# Changing a minibinder against a bacterial isochorismatase-like protein

The target is a bacterial isochorismatase-like domain-containing protein.

Target sequence: MAIWDDVLNEEDRKRFLKSNMGGTRGFGKKPALLIVDMTYGFTDSKFRLGHSETGYPAVEATAHLLKKARDKKLPVFFTKPFSEAHQSGIGLWKGGEAKSEEENTIVKQIMPRENEVILQKRRPSAFFGTSLVDMLIYHGIDCLVITGLTTSGCVRASVVDAFSYNYKVIVPEECVGDRSQISHKTSLMDIQMKYGDVLTLDEVTKWMEHAL

Starting minibinder: DDDDWIEGYFEPYRSDPENADRFDPARARRFADIMFRLARDDGDADKARRARLFLEYLDRYLALLARLRAERRR

The structures and outcomes below all come from a computer model, so they are plausible predictions that no measurement has confirmed.

## Step 1: F31K

F31K scores far below the starting design. Binder F31, on helix 3, lies against target Y56, P57 and E60, whereas with lysine the model cannot settle on a binding position. Lysine could in principle pair with E60, but it probably makes a poor substitute for a flat, nonpolar ring over tyrosine and proline. The start remains the working design.

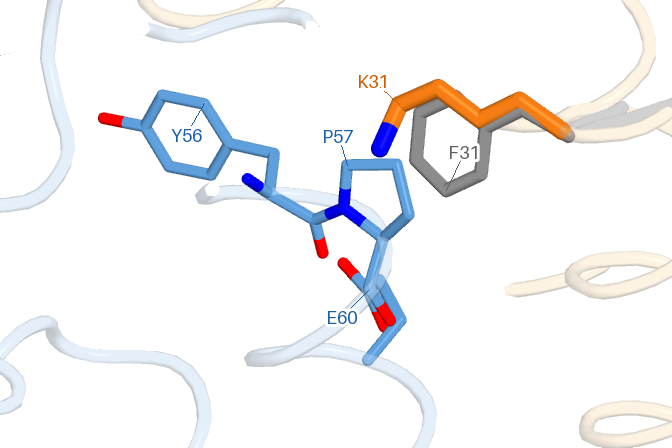
F31K overlaid on the earlier pose near target Y56, P57 and E60, with the old side chain in gray, the new one in orange and target residues in blue. Only one of the repeated predictions is pictured each time, with dashes for its possible hydrogen bonds; a bond that most other predictions lack is treated as absent in the text.

## Step 2: F31W + D41Q

This pair also scores far below the working design, and the predicted complex is unreliable. Tryptophan keeps position 31 aromatic but may be too bulky for the patch at target Y56 and P57. Glutamine removes the charge from binder D41, a helix 3 residue that only grazes target H64. Either change could be responsible, and neither is kept.

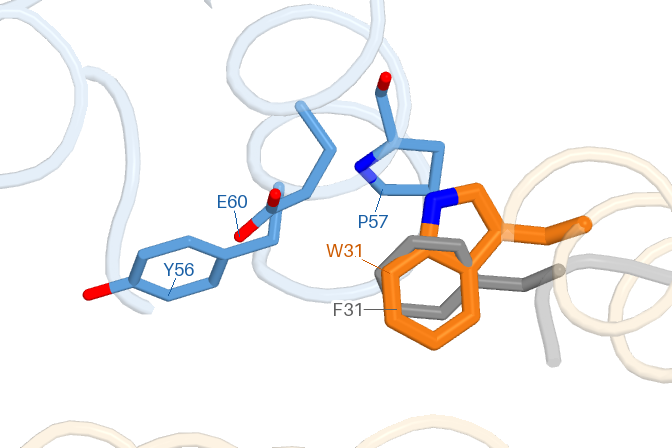
F31W beside target Y56, P57 and E60.

## Step 3: Y9H + D42N

Y9H + D42N scores far below the working design and is dropped. Binder Y9, on helix 1, rests on target S52 and E53, while D42, on helix 3, hydrogen-bonds to target H64 and sits against H64 and K67. The variant has no dependable pose. Histidine offers a smaller ring, and asparagine gives up a negative charge near a lysine, so both are plausible causes.

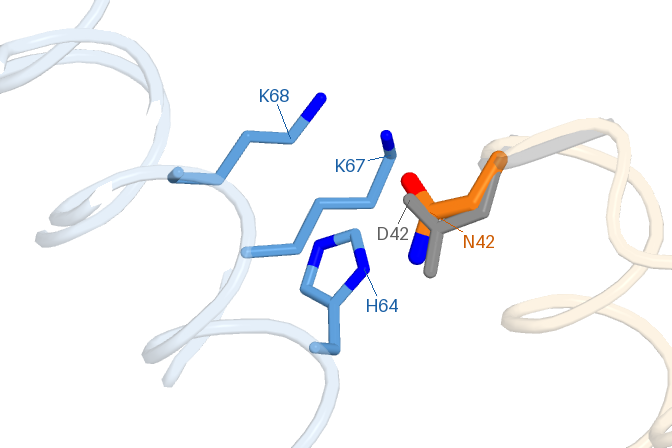
D42N overlaid on the earlier pose, near target H64, K67 and K68.

## Step 4: R27A + G43D

This combination scores above the starting design and becomes the working design. Binder R27, on helix 3, packed against target E53 and formed a salt bridge with it; alanine makes no lasting contact. Loop position 43 has no consistent target contact as either glycine or aspartate.

Elsewhere, binder K47 gains a hydrogen bond to the backbone of target E60, perhaps through a small shift in how the binder sits. Neither change can be credited alone, but the R27 salt bridge is evidently dispensable in this combination.

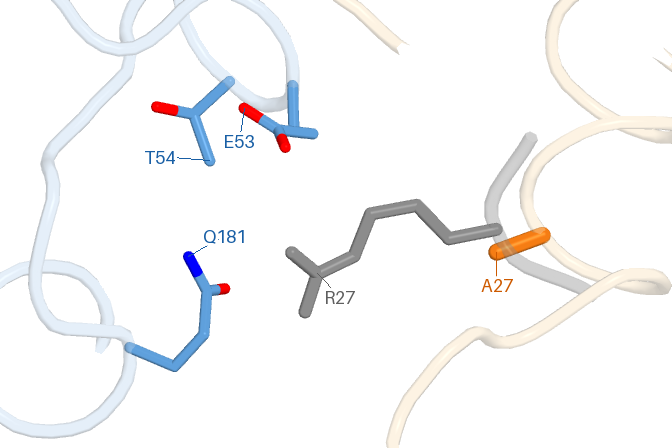
R27A with target E53, T54 and Q181.

## Step 5: D46Y

D46Y scores far below the working design, which stays as it is. Binder D46, on helix 4, has no persistent contact with the target, yet tyrosine leaves the binder's placement uncertain. The contacts do not explain this. Aspartate often stabilizes the start of a helix, so an effect on the binder's own fold is one possibility.

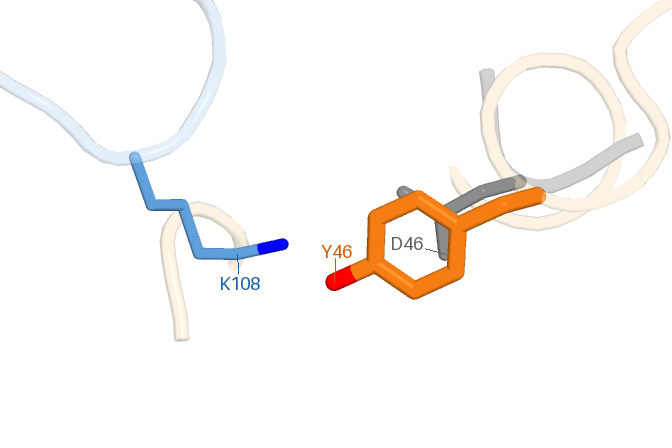
D46Y overlaid on the earlier pose, with target K108.

## Step 6: F31I + D46N

Together these score far below the working design, with no convincing complex, and are discarded. Isoleucine is nonpolar, but its short, branched shape may not cover target Y56, P57 and E60 as phenylalanine does. Asparagine keeps roughly the shape of binder D46 without the charge. Both positions have already proved sensitive to single changes, so the loss cannot be assigned to one.

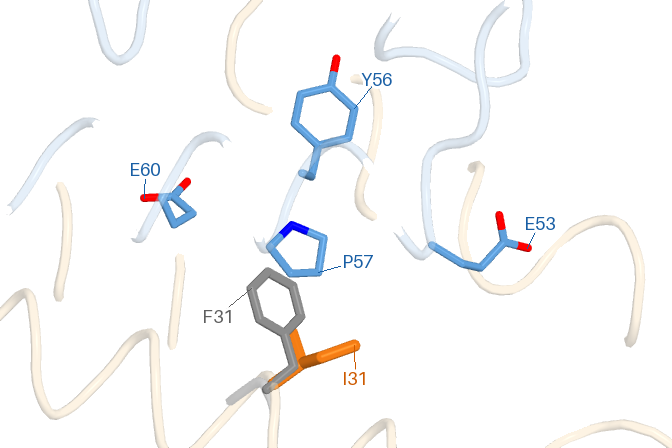
F31I overlaid on the earlier pose, near target E53, Y56, P57 and E60.

## Step 7: D42E + K47E

The variant with D42E + K47E scores far below the working design and is set aside. Glutamate keeps the charge of binder D42 but adds length, which could spoil the hydrogen bond to target H64. On helix 4, K47E puts an acid where lysine made a salt bridge and a backbone hydrogen bond with target E60. Repulsion is conceivable, but with two changes and no trustworthy pose, the cause stays open.

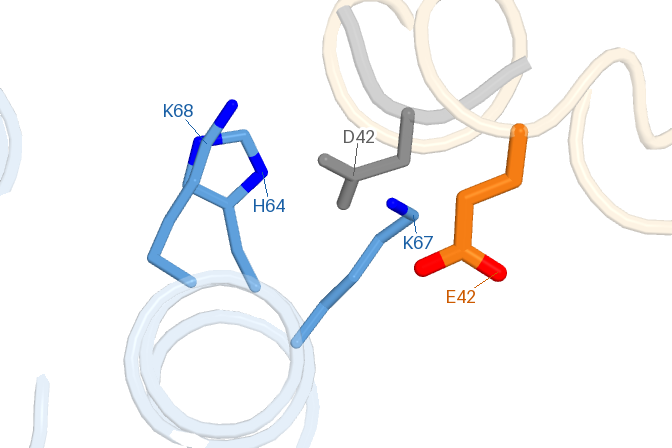
D42E beside target H64, K67 and K68.

## Step 8: D41N

On its own, D41N scores far below the working design and is not kept. Binder D41 only brushes target H64, yet the similarly sized amide leaves the model unsure where the binder goes. So slight a contact does not account for the drop. The negative charge may matter, either within the binder or near the target's H64, K67 and K68, which would also fit the D41Q result in step 2.

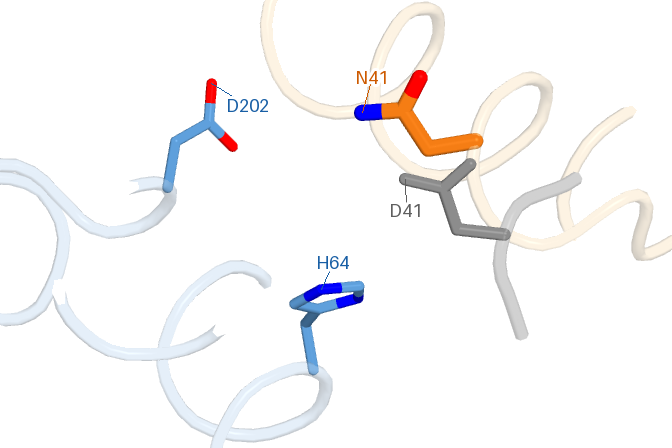
D41N with target H64 and D202.

## Step 9: G8S + D42K

G8S + D42K scores far below the working design, with no reliable docking, and is dropped. Binder G8, on helix 1, lightly touches target S45 and S52, where even serine might crowd the surface. Lysine at 42 replaces the acid that hydrogen-bonds to target H64 and brings a positive charge toward target K67. Asparagine, glutamate and lysine have now all fared badly at 42, though always alongside another change.

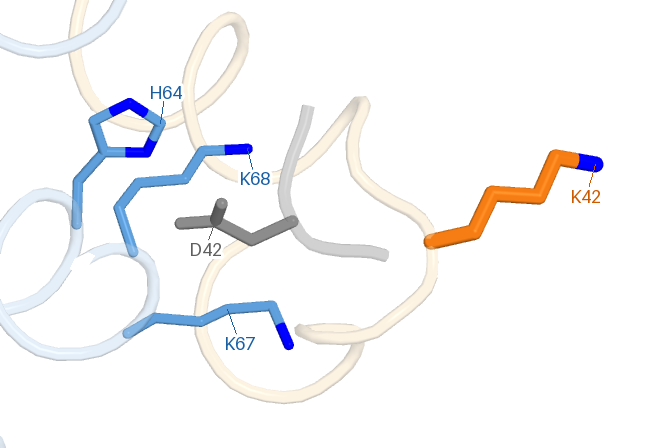
D42K overlaid on the earlier pose, near target H64, K67 and K68.

## Step 10: I34M

I34M scores above the working design and is carried forward. Isoleucine at this helix 3 position made no regular contact with the target, whereas methionine settles against target P57 and A61. Its longer, flexible side chain probably reaches nonpolar surface that isoleucine cannot, extending the patch covered by binder F31. Because it comes alone, this change earns the credit.

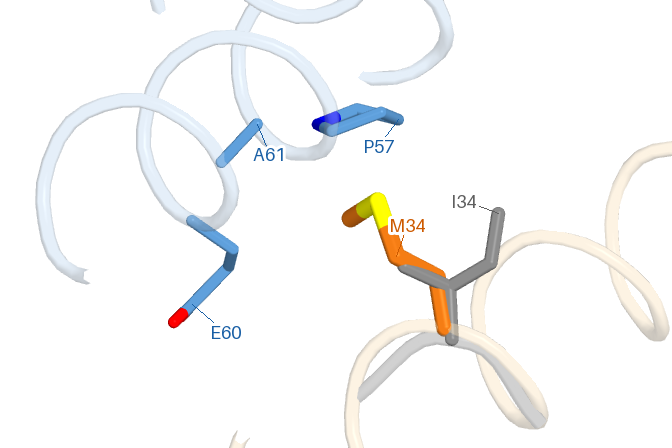
I34M beside target P57, E60 and A61.

## Step 11: W5L + K47D

This pair scores about level with the working design and is not adopted. On helix 1, leucine lies against target Y56 just as tryptophan did. Binder position 47 swaps partners: lysine's bonds to target E60 disappear, and aspartate forms a salt bridge with target K67.

Binder D4 gains hydrogen bonds to target Y40 and Q109, and the backbone of binder G8 gains one to target S52. Meanwhile, binder D2 loses its salt bridge with target K108, and binder M35 and D42 stop packing on target E60 and H64, respectively. These trades appear to cancel. An acid at 47 is therefore tolerable here, which cautions against blaming step 7 on charge reversal alone.

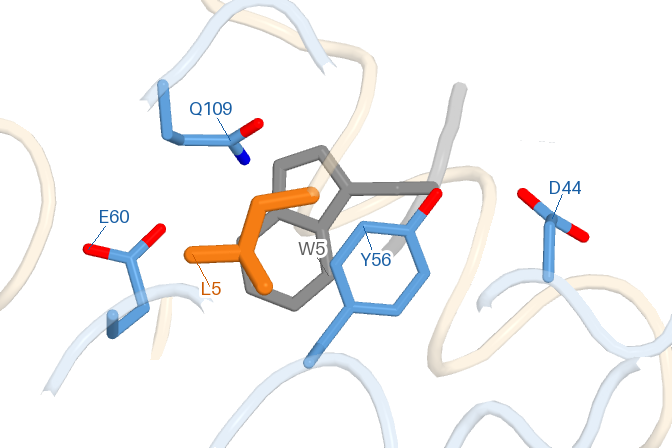
W5L with target D44, Y56, E60 and Q109.

## Step 12: W5Y + L38I

W5Y + L38I scores below the working design and is left behind. Both new side chains keep the old partners: binder Y5 meets target Y56, and binder I38, on helix 3, meets target H64 and L201. However, packing is lost between binder F31 and target Y56, binder M35 and target E60, and binder D42 and target H64.

The backbone of binder D1 gains a hydrogen bond to target K108 and binder M34 reaches target E174, but binder D41 moves close to the like-charged target E209. The binder seems to sit less well, although either change could be the cause.

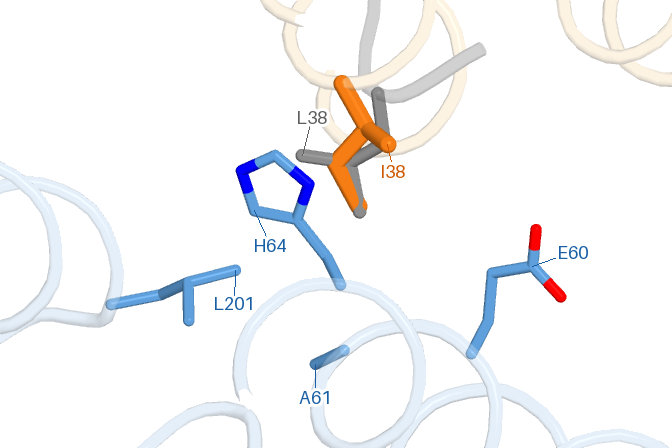
L38I beside target E60, A61, H64 and L201.

## Step 13: E18A + A63E

With E18A + A63E, the binder scores above the working design, and both changes stay. Neither position, 18 on helix 2 or 63 on helix 4, has a stable target contact before or after. The only addition is that binder D2 now packs against target K108. That explains little, and any benefit may come indirectly through helix stability or the redistribution of surface charge.

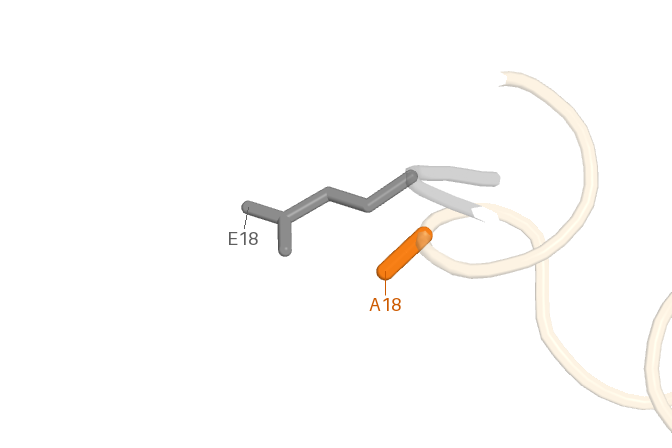
E18A, with no target residue close enough to be drawn.

## Step 14: E11R + D16N

This variant scores about the same as the working design, which is retained. Binder position 11, on helix 1, and position 16, in a loop, make no sustained target contact with either set of side chains. Losing two negative charges and adding a positive one at these sites makes little apparent difference.

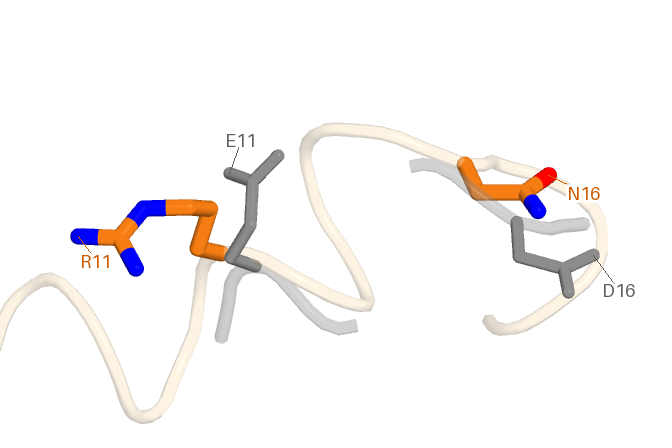
E11R + D16N, with no target residue close enough to be drawn.

## Step 15: Y13F + D41E

Y13F + D41E scores above the working design and replaces it. On helix 1, phenylalanine loses tyrosine's hydrogen bond to target E53 but still rests against that residue. Binder D41 only skimmed target H64 and K68, whereas the longer glutamate packs against H64. Binder M34 also extends its contact to target E60.

Unlike the amides tried earlier, glutamate preserves the charge at 41. Charge plus extra reach is a reasonable explanation, though Y13F may contribute too.

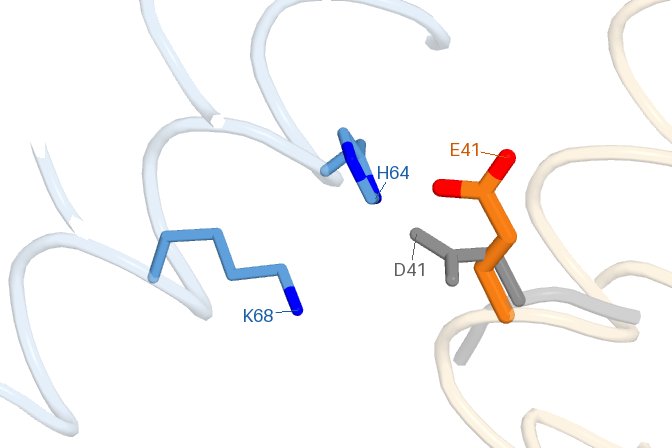
D41E beside target H64 and K68.

## Step 16: W5Y + M35F

These changes score far below the working design and are not kept. Binder Y5 stays on target Y56 and adds a hydrogen bond to target E60, while F35, on helix 3, packs on E60 as methionine did. Yet binder F31 loses target Y56, binder M34 loses target E60, and binder K47 loses its hydrogen bond to the E60 backbone.

The rigid ring at 35 may crowd its neighbors. Both W5Y variants also lose the F31 contact with Y56, which casts suspicion on tyrosine without isolating it.

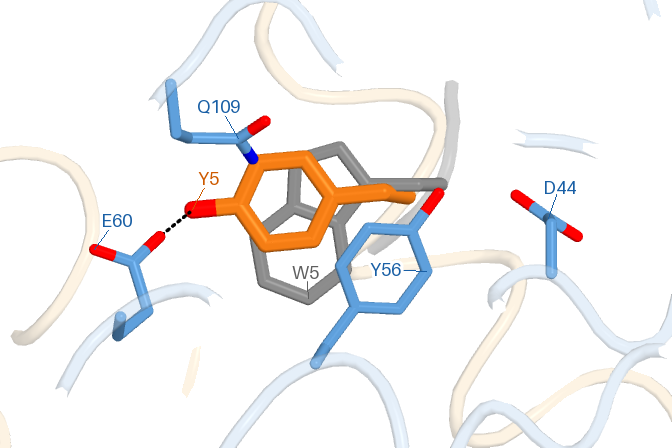
W5Y with target D44, Y56, E60 and Q109.

## What this target wants from a binder

The best design is the one from step 15, carrying Y13F + E18A + R27A + I34M + D41E + G43D + A63E. It scores far above the start, and its interface is predicted with confidence.

Final sequence: DDDDWIEGYFEPFRSDPANADRFDPAAARRFADMMFRLAREDDDADKARRARLFLEYLDRYLELLARLRAERRR

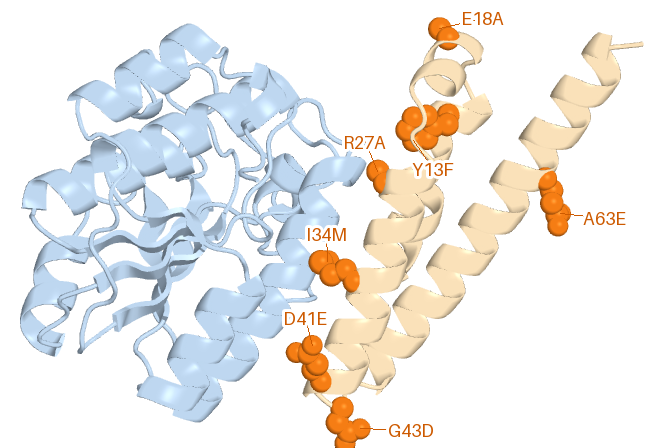
The whole final complex, with the target in pale blue, the binder in pale orange and side chains that differ from the start as orange spheres.

The predictions favor nonpolar side chains along binder helix 3. F31 covers target Y56, P57 and E60, M34 reaches P57, E60 and A61, M35 rests on E60, and L38 meets H64 and L201. On helix 1, binder W5 packs on target Y56, Y9 on S52 and E53, and F13 on E53, apparently with no need for a hydroxyl at 13.

Around this packing, the model favors complementary charges. Binder E41 and D42 sit against target H64, with D42 also touching K67, and binder D2 pairs with target K108. Binder K47 and R50 form salt bridges with target E60, and binder R22 forms one with target E53. Position 47 has some latitude, since aspartate can turn to target K67 instead.

The clearest things to avoid, each predicted to be costly by itself, are lysine at 31, asparagine at 41 and tyrosine at 46. Other replacements of F31 or D42, along with W5Y, look risky but were tried only in pairs. Overall, the predictions favor extending the packing around F31 while keeping the acids at 41, 42 and 46, and an extra hydrogen bond does not appear to make up for disturbing that packing.